Nanobody design against a PepSY domain-containing protein

The surface covered by the starting nanobody was a patch of strands and neighbouring loops, with the edge of a helix, on a PepSY domain-containing protein from a mine drainage metagenome. All structures and binding effects here were computed and would need testing by experiment. Numbering runs sequentially along each chain, not by an antibody scheme, and every mutation was in the binder.

Target: MRIRHIVIAISLVTLSTPLLARTFNCTNLDKAHWLPAGEMQNKLVQQGYQVISLNPDNTCYKAVLKTRNGQKFEGIYDPVEGHPLRRQSM

Starting design: QVQLQESGGGLVQPGGSLRLSCAASGSTFIPDAMGWYRQVPGKERELVATIFIDDEPYFADSARGRFTISRGNAKNTVYLQMNNLKPEDTAVYYCWSVALREGRGRTWGQGTQVTVSS

Predicted starting complex, target first:
């Protein structure tokens, strides 16, 4: 006596919602149009910041800066013109 | 898609004042920054002022001390108060806005003419 079972495999697909990585887009121009990092750093120093770090991040420069009164913040900069687009206290 | 509408441009005598306004519509994101550029015909556009989401301002040297920037309560409107205007301030003033989380660069308005002349 053999009973055929229809096994309905209910796959518990754990829908891991991907963590939405914050991807910022500052420019559509390629890196040939960017301010060189040294010039970007000089611009920030001339504005009175201490530059803790300055790195490319997608199509932006991401900087960690310290003000003259010692406050730290993260800035997202347009890399072509060197203008700030986002600021966040740390 | 975000749309920006500038207003408040016009003709003014040297030493006078104007207040520019820019309203953003068509997005549910609060902008990370809003601000103003200006362009004199035949020259590169230049930054005038920026206001960040925390209401901290940033000014180009040419504007510092004479101009102020602020947001409306809903944070989708920006105002540029321009005082002690000089003939050198004559330009088309463009509002811009950026919401970096949307994955787009800056959005620009159509511009408003400011003319400082006797």
């Amino acid at each position: 006596m053999r009973i055929r079972h229809i096994v309905i495999a209910i796959s518990l697909v754990t829908l891991s919602t991907p963590l939405l990585a914050r991807t910022f887009n500052c420019t559509n121009l390629d890196k040939a149009h960017w301010l060189p990092a040294g010039e970007m750093q000089n611009k920030l120093v001339q504005q009175g910041y201490q530059v803790i770090s300055l790195n490319p991040d997608n199509t932006c420069y991401k900087a960690v800066l310290k003000t003259r009164n010692g406050q730290k913040f993260e800035g997202i900069y347009d890399p072509v013109e060197g203008h700030p687009l986002r600021r966040q206290s740390m | 898609q975000v749309q920006l509408q500038e207003s408040g441009g016009g003709l003014v005598q040297p030493g006078g004042s104007l207040r520019l306004s820019c309203a953003a519509s068509g997005s549910t994101f609060i902008p990370d920054a809003m601000g103003w550029y200006r362009q004199v015909p035949g020259k590169e556009r230049e930054l005038v002022a920026t206001i960040f989401i925390d209401d901290e301002p940033y000014f180009a040297d040419s504007a510092r001390g004479r101009f102020t920037i602020s947001r409306g309560n809903a944070k989708n409107t920006v105002y540029l108060q321009m005082n002690n205007l000089k003939p050198e301030d004559t330009a088309v003033y463009y509002c811009w806005s950026v919401a970096l989380r949307e994955g787009r660069g800056r959005t620009w308005g159509q511009g408003t003419q400011v003319t400082v002349s006797s």

Step 1. With lysine in place of Arg101 and glutamine in place of Gly105, both in CDR3, the binder was predicted to bind worse. Arg101 had sat near the like-charged target Arg86, and lysine kept that charge. Gly105 had grazed target Asn25 and Cys26, where a side chain may have crowded the loop, but the variant had no reliable pose to confirm this.

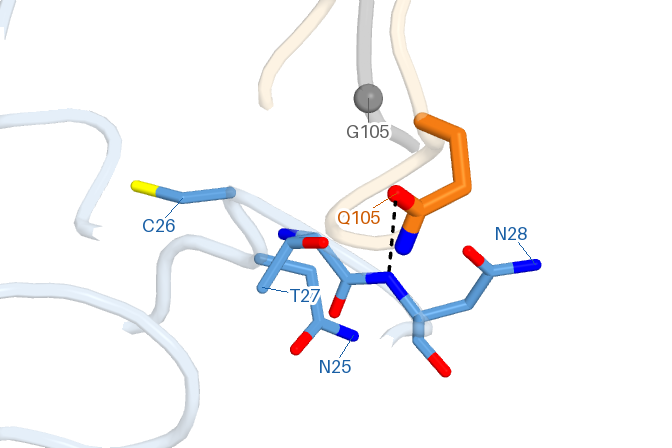
Glutamine in place of Gly105 near target Asn25 and Cys26, with old side chains gray, new ones orange and target residues blue. The close-ups each come from a single predicted structure, whose polar contacts are dashed; a bond that most other predictions lack is treated as absent in the text.

Step 2. Given arginine in place of Phe52 in CDR2 and tyrosine in place of Gly103 in CDR3, the modelled hold on the target loosened greatly. Phe52 had lain across target Pro84, Leu85, Arg86 and Arg87, and the Gly103 backbone had hydrogen-bonded to target Asn25. No dependable pose emerged; positive charge beside the target arginines and bulk in the loop were both plausible causes.

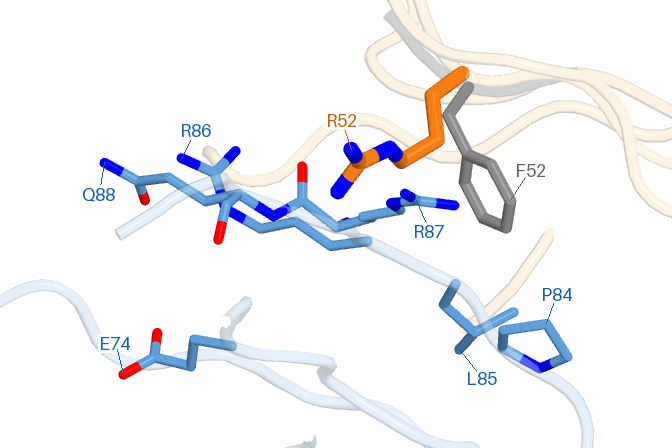
Arginine in place of Phe52, laid onto the earlier pose beside target Pro84 to Arg87.

Step 3. The model said that isoleucine in place of Thr28 in CDR1 and alanine in place of Val98 in CDR3 left the interface about as strong. Neither residue at 28 made steady contact. Alanine lost the valine's packing on target Leu85, while binder Gly103 gained a backbone hydrogen bond to target Thr23, possibly in compensation. The starting design remained the best design so far.

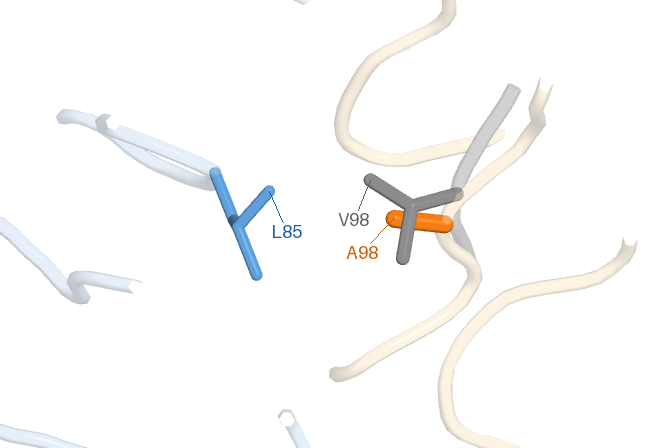
Alanine in place of Val98, shown with target Leu85.

Step 4. For predicted binding, proline in place of Glu56 and phenylalanine in place of Tyr58, both in CDR2, were about neutral and were not kept. Proline only brushed target Arg87, against which glutamate had rested. Phe58 lacked the hydroxyl that had bonded to target Gln47, but still lay on Pro84 and reached Phe73. The pose shifted, with binder Asp55 now meeting Arg87, so gains may have balanced losses.

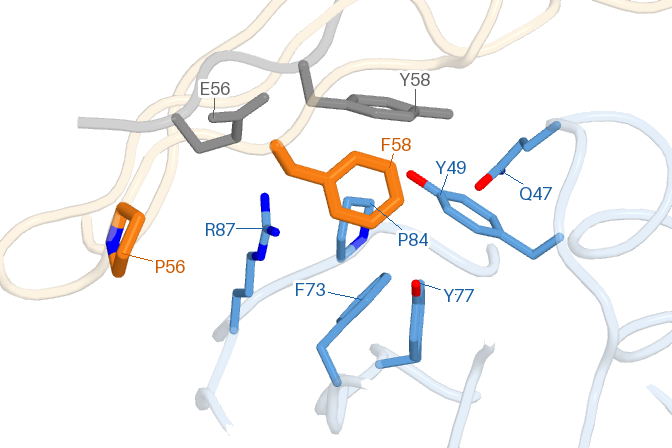
Phenylalanine in place of Tyr58 and proline in place of Glu56, with target Gln47, Phe73, Pro84 and Arg87.

Step 5. With aspartate in place of Ala33 in CDR1 and arginine in place of Phe52, the binder ended up binding far worse in the prediction. Both original residues had packed on target Leu85, and the variant could not be placed confidently. Charges are costly to bury against a leucine, a likely explanation, though neither mutation was tested alone.

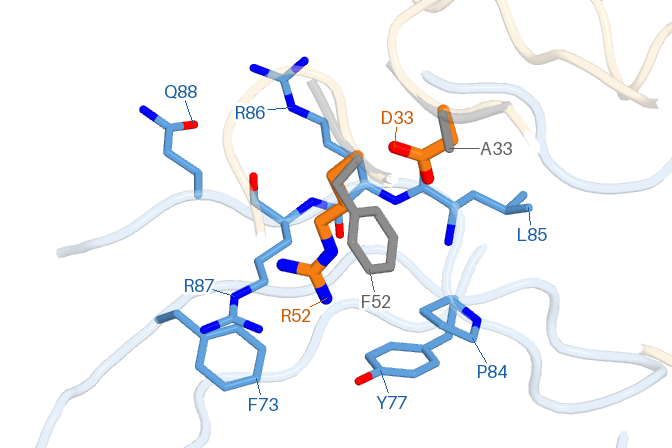
Arginine in place of Phe52 and aspartate in place of Ala33, laid onto the earlier pose near target Pro84 to Arg87.

Step 6. With phenylalanine in place of Tyr58 and tyrosine in place of Arg106 in CDR3, the computed grip held about steady, and neither was adopted. Phe58 traded the hydrogen bond to target Gln47 for packing. Arg106 had formed salt bridges with target Asp78 and Glu81; tyrosine instead hydrogen-bonded to Asp78 and His83 and still covered Leu85. A large side chain with a polar tip apparently sufficed.

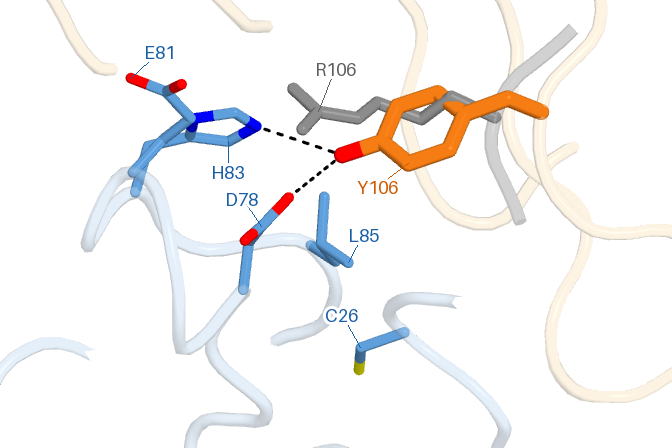
Tyrosine in place of Arg106, with target Asp78, Glu81, His83 and Leu85.

Step 7. Tryptophan in place of Tyr58 and lysine in place of Leu100 in CDR3 greatly weakened the modelled interface. Leu100 had nestled among target Phe24, Ile76, Leu85 and Arg86, a largely hydrophobic site that probably disfavored a positive charge. Tryptophan may also have fitted poorly by target Pro84, but no trustworthy pose was available to judge.

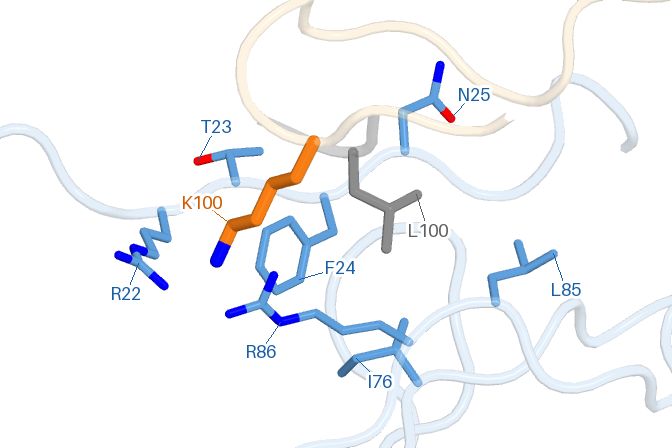
Lysine in place of Leu100, laid onto the earlier pose among target Phe24, Ile76, Leu85 and Arg86.

Step 8. As far as predicted binding went, glycine in place of Ala33 and valine in place of Gly105 were detrimental. The pose was uncertain. Glycine removed the methyl group that had touched target Leu85, while valine, like the earlier glutamine, may have crowded or stiffened the loop beside target Asn25 and Cys26.

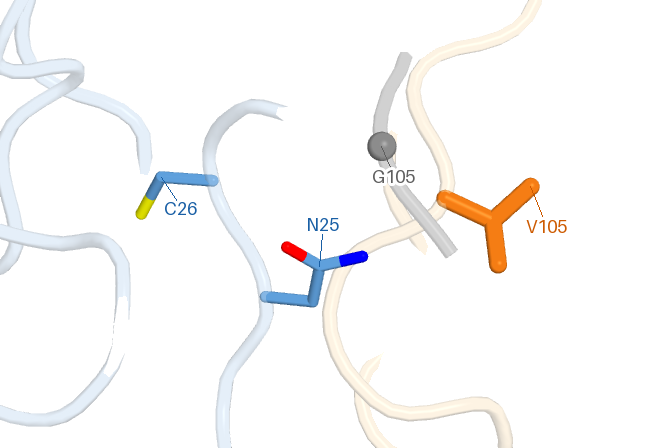
Valine in place of Gly105, laid onto the earlier pose beside target Asn25 and Cys26.

Step 9. With phenylalanine in place of Leu100 and serine in place of Arg104, both in CDR3, the binder was predicted to bind better. The ring kept the leucine's partners and extended to target Asn25 and Cys26, whereas both residues at 104 merely skimmed Asn25. Fuller packing at 100 was the likelier cause, though it was not isolated. This became the best design so far.

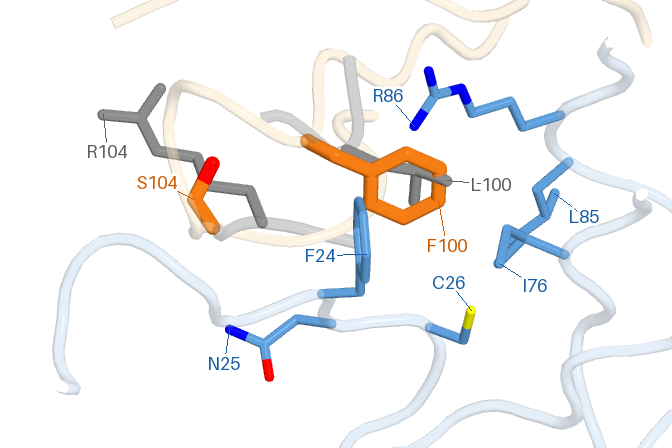
Phenylalanine in place of Leu100 and serine in place of Arg104, with target Phe24 to Cys26, Ile76, Leu85 and Arg86.

Step 10. Once serine stood in place of Tyr58 and aspartate in place of Trp96 in CDR3, the predicted hold loosened. Ser58 hydrogen-bonded to target Tyr49 but gave up Gln47 and Pro84, and Asp96 lost the tryptophan's packing on target Leu85. The pose moved, and framework Tyr37 lost its hydrogen bonds to target Glu81 and His83. The aromatic rings may have helped seat the binder.

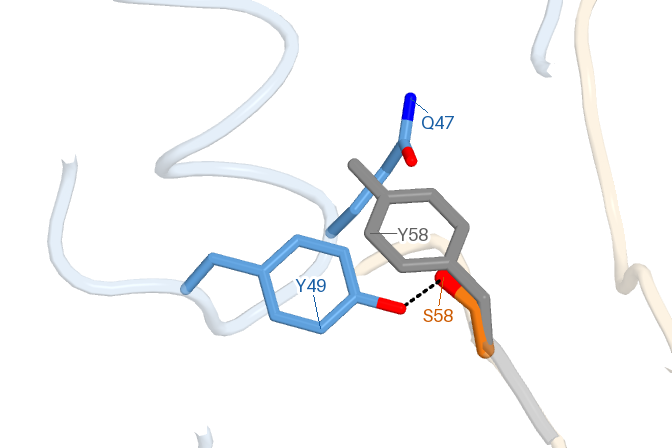
Serine in place of Tyr58 near target Gln47 and Tyr49, with the old binder laid onto the new pose.

Step 11. The model said that serine in place of Ala33 and phenylalanine in place of Tyr58 strengthened the interface. Alanine had by now only grazed target Leu85; serine packed against it and hydrogen-bonded to its backbone. Phe58 rested on target Gln47 and Pro84 without the former hydrogen bond. Since Phe58 had appeared in two neutral steps, serine probably contributed more. Both were carried forward.

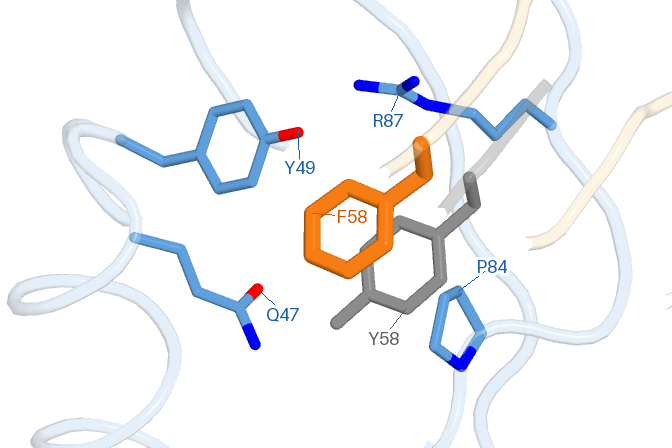
Phenylalanine in place of Tyr58, with target Gln47 and Pro84.

Step 12. For computed binding, glutamate in place of Asp32 in CDR1 and leucine in place of Arg101 were strongly detrimental. Glutamate kept the salt bridge to target Arg86, and leucine removed a like charge near target Arg22, so the local contacts did not explain the loss. The pose shifted, however, and binder Phe100 left target Asn25, Cys26 and Ile76, which may have been the real cost.

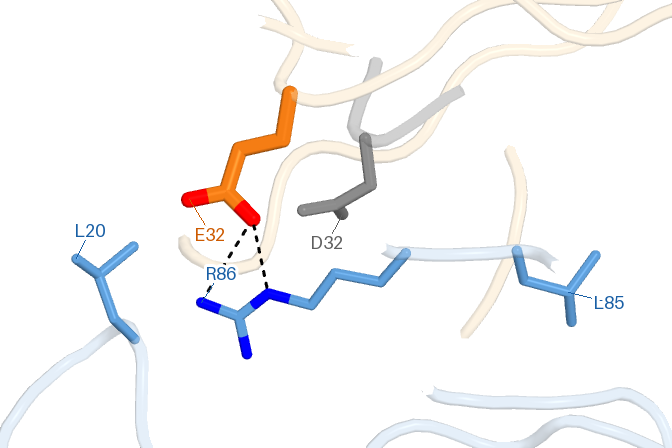
Glutamate in place of Asp32, with target Leu85 and Arg86.

Step 13. With alanine back in place of Ser33 and leucine back in place of Phe100, the binder ended up with worse predicted binding. The hydrogen bond to the target Leu85 backbone vanished, as did the ring's reach to target Asn25 and Cys26. This supported the value of the pair without separating their contributions.

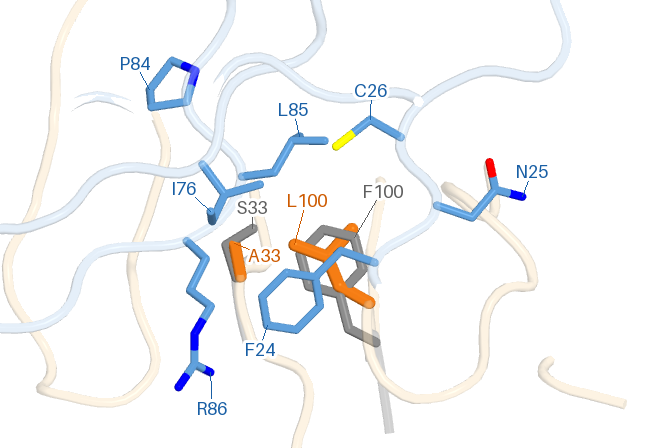
Leucine in place of Phe100 and alanine in place of Ser33, with target Phe24 to Cys26, Ile76 and Leu85.

Step 14. Given tryptophan in place of Phe52, tyrosine in place of Ser104 and leucine in place of Arg106, the modelled hold loosened sharply. No reliable pose was found. Ser104 had made no steady contact, but leucine could not reproduce the salt bridges to target Asp78 and Glu81, and tryptophan may have been too large for the phenylalanine's seat along target Pro84 to Arg87.

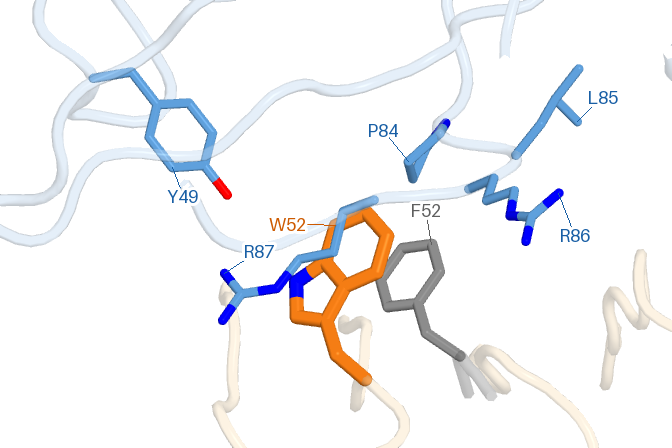
Tryptophan in place of Phe52, beside target Pro84 to Arg87.

Step 15. Threonine in place of Phe100 and leucine in place of Arg106 made the predicted interface far weaker, leaving the pose unresolved. Threonine was probably too small to span the site between target Phe24 and Ile76. Leucine, unlike the tyrosine tolerated earlier, offered target Asp78 no polar partner.

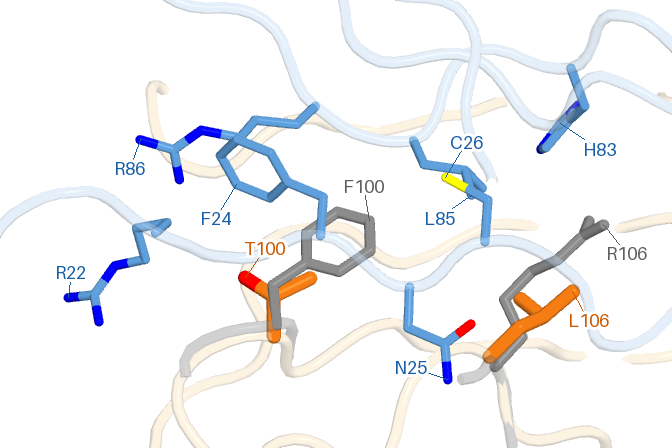
Threonine in place of Phe100 and leucine in place of Arg106, laid onto the earlier pose near target Phe24, His83 and Leu85.

Step 16. In the prediction, glutamine in place of Asp32 and leucine in place of Pro57 in CDR2 were highly detrimental. Neutral glutamine could not preserve the salt bridge to target Arg86. Pro57 had made no steady contact, though it may have shaped its loop. Without a credible pose, the cause stayed open.

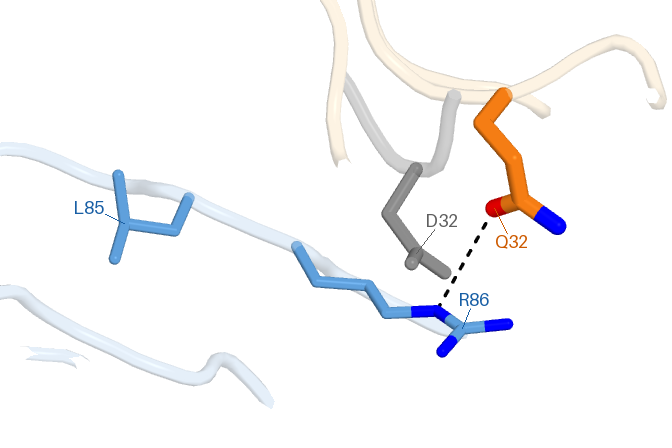
Glutamine in place of Asp32, with target Leu85 and Arg86.

Step 17. With isoleucine in place of Thr28, threonine in place of Pro57 and leucine in place of Val98, the binder was predicted to bind better. Positions 28 and 57 stayed without steady contacts, while the longer Leu98 packed on target Leu85, which valine had by then scarcely reached. Binder Asp54 gained a salt bridge to target Arg87, and Gly103 a backbone hydrogen bond to target Phe24, though Phe100 lost its packing on Phe24. No single mutation could be credited, and all were kept.

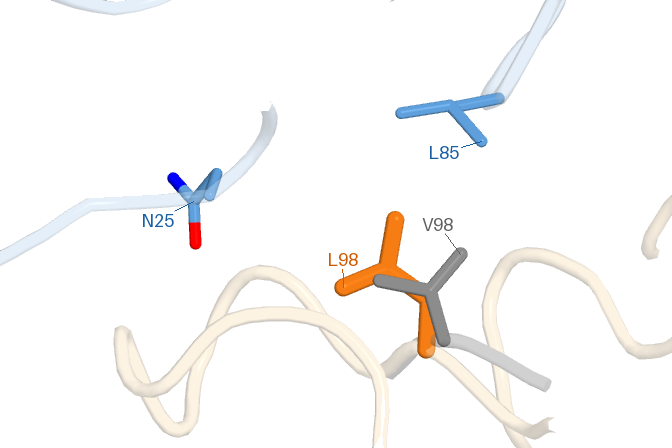
Leucine in place of Val98, with target Asn25 and Leu85.

That design was the best overall, combining the mutations of steps 9, 11 and 17. Its predicted binding was far better than the start's, with a confidently modelled interface.

Final design: QVQLQESGGGLVQPGGSLRLSCAASGSIFIPDSMGWYRQVPGKERELVATIFIDDETFFADSARGRFTISRGNAKNTVYLQMNNLKPEDTAVYYCWSLAFREGSGRTWGQGTQVTVSS

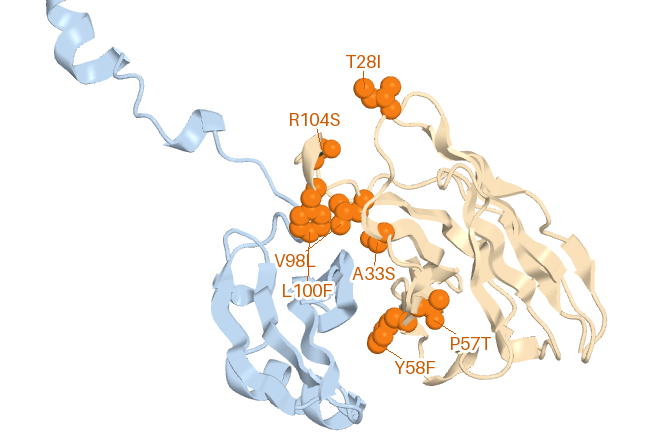
The final complex, with the target pale blue, the binder pale orange and side chains that differ from the start as orange spheres.

The predictions favored a binder built around the target's Pro84 to Arg87 strand. Binder Phe52 lay along it, Phe58 covered Pro84, and Trp96 and Leu98 packed on Leu85, whose backbone bonded to the small, polar Ser33. A large hydrophobic residue suited binder position 100, where phenylalanine finally met target Asn25, Cys60, Ile76 and Arg86. Around this core, binder Asp32 and Asp54 paired with target Arg86 and Arg87, framework Tyr37 bonded to target Glu81 and His83, and arginine or tyrosine at binder position 106 served target Asp78. Binder Gly103 and Gly105 made backbone hydrogen bonds with target Phe24.

Because mutations always came in groups, the cautions are inferences. The predictions argued against charges at binder positions 33, 52, 96 and 100, a small residue at 100, leucine at 106, larger side chains at 103 and 105, and replacing Asp32, even with glutamate.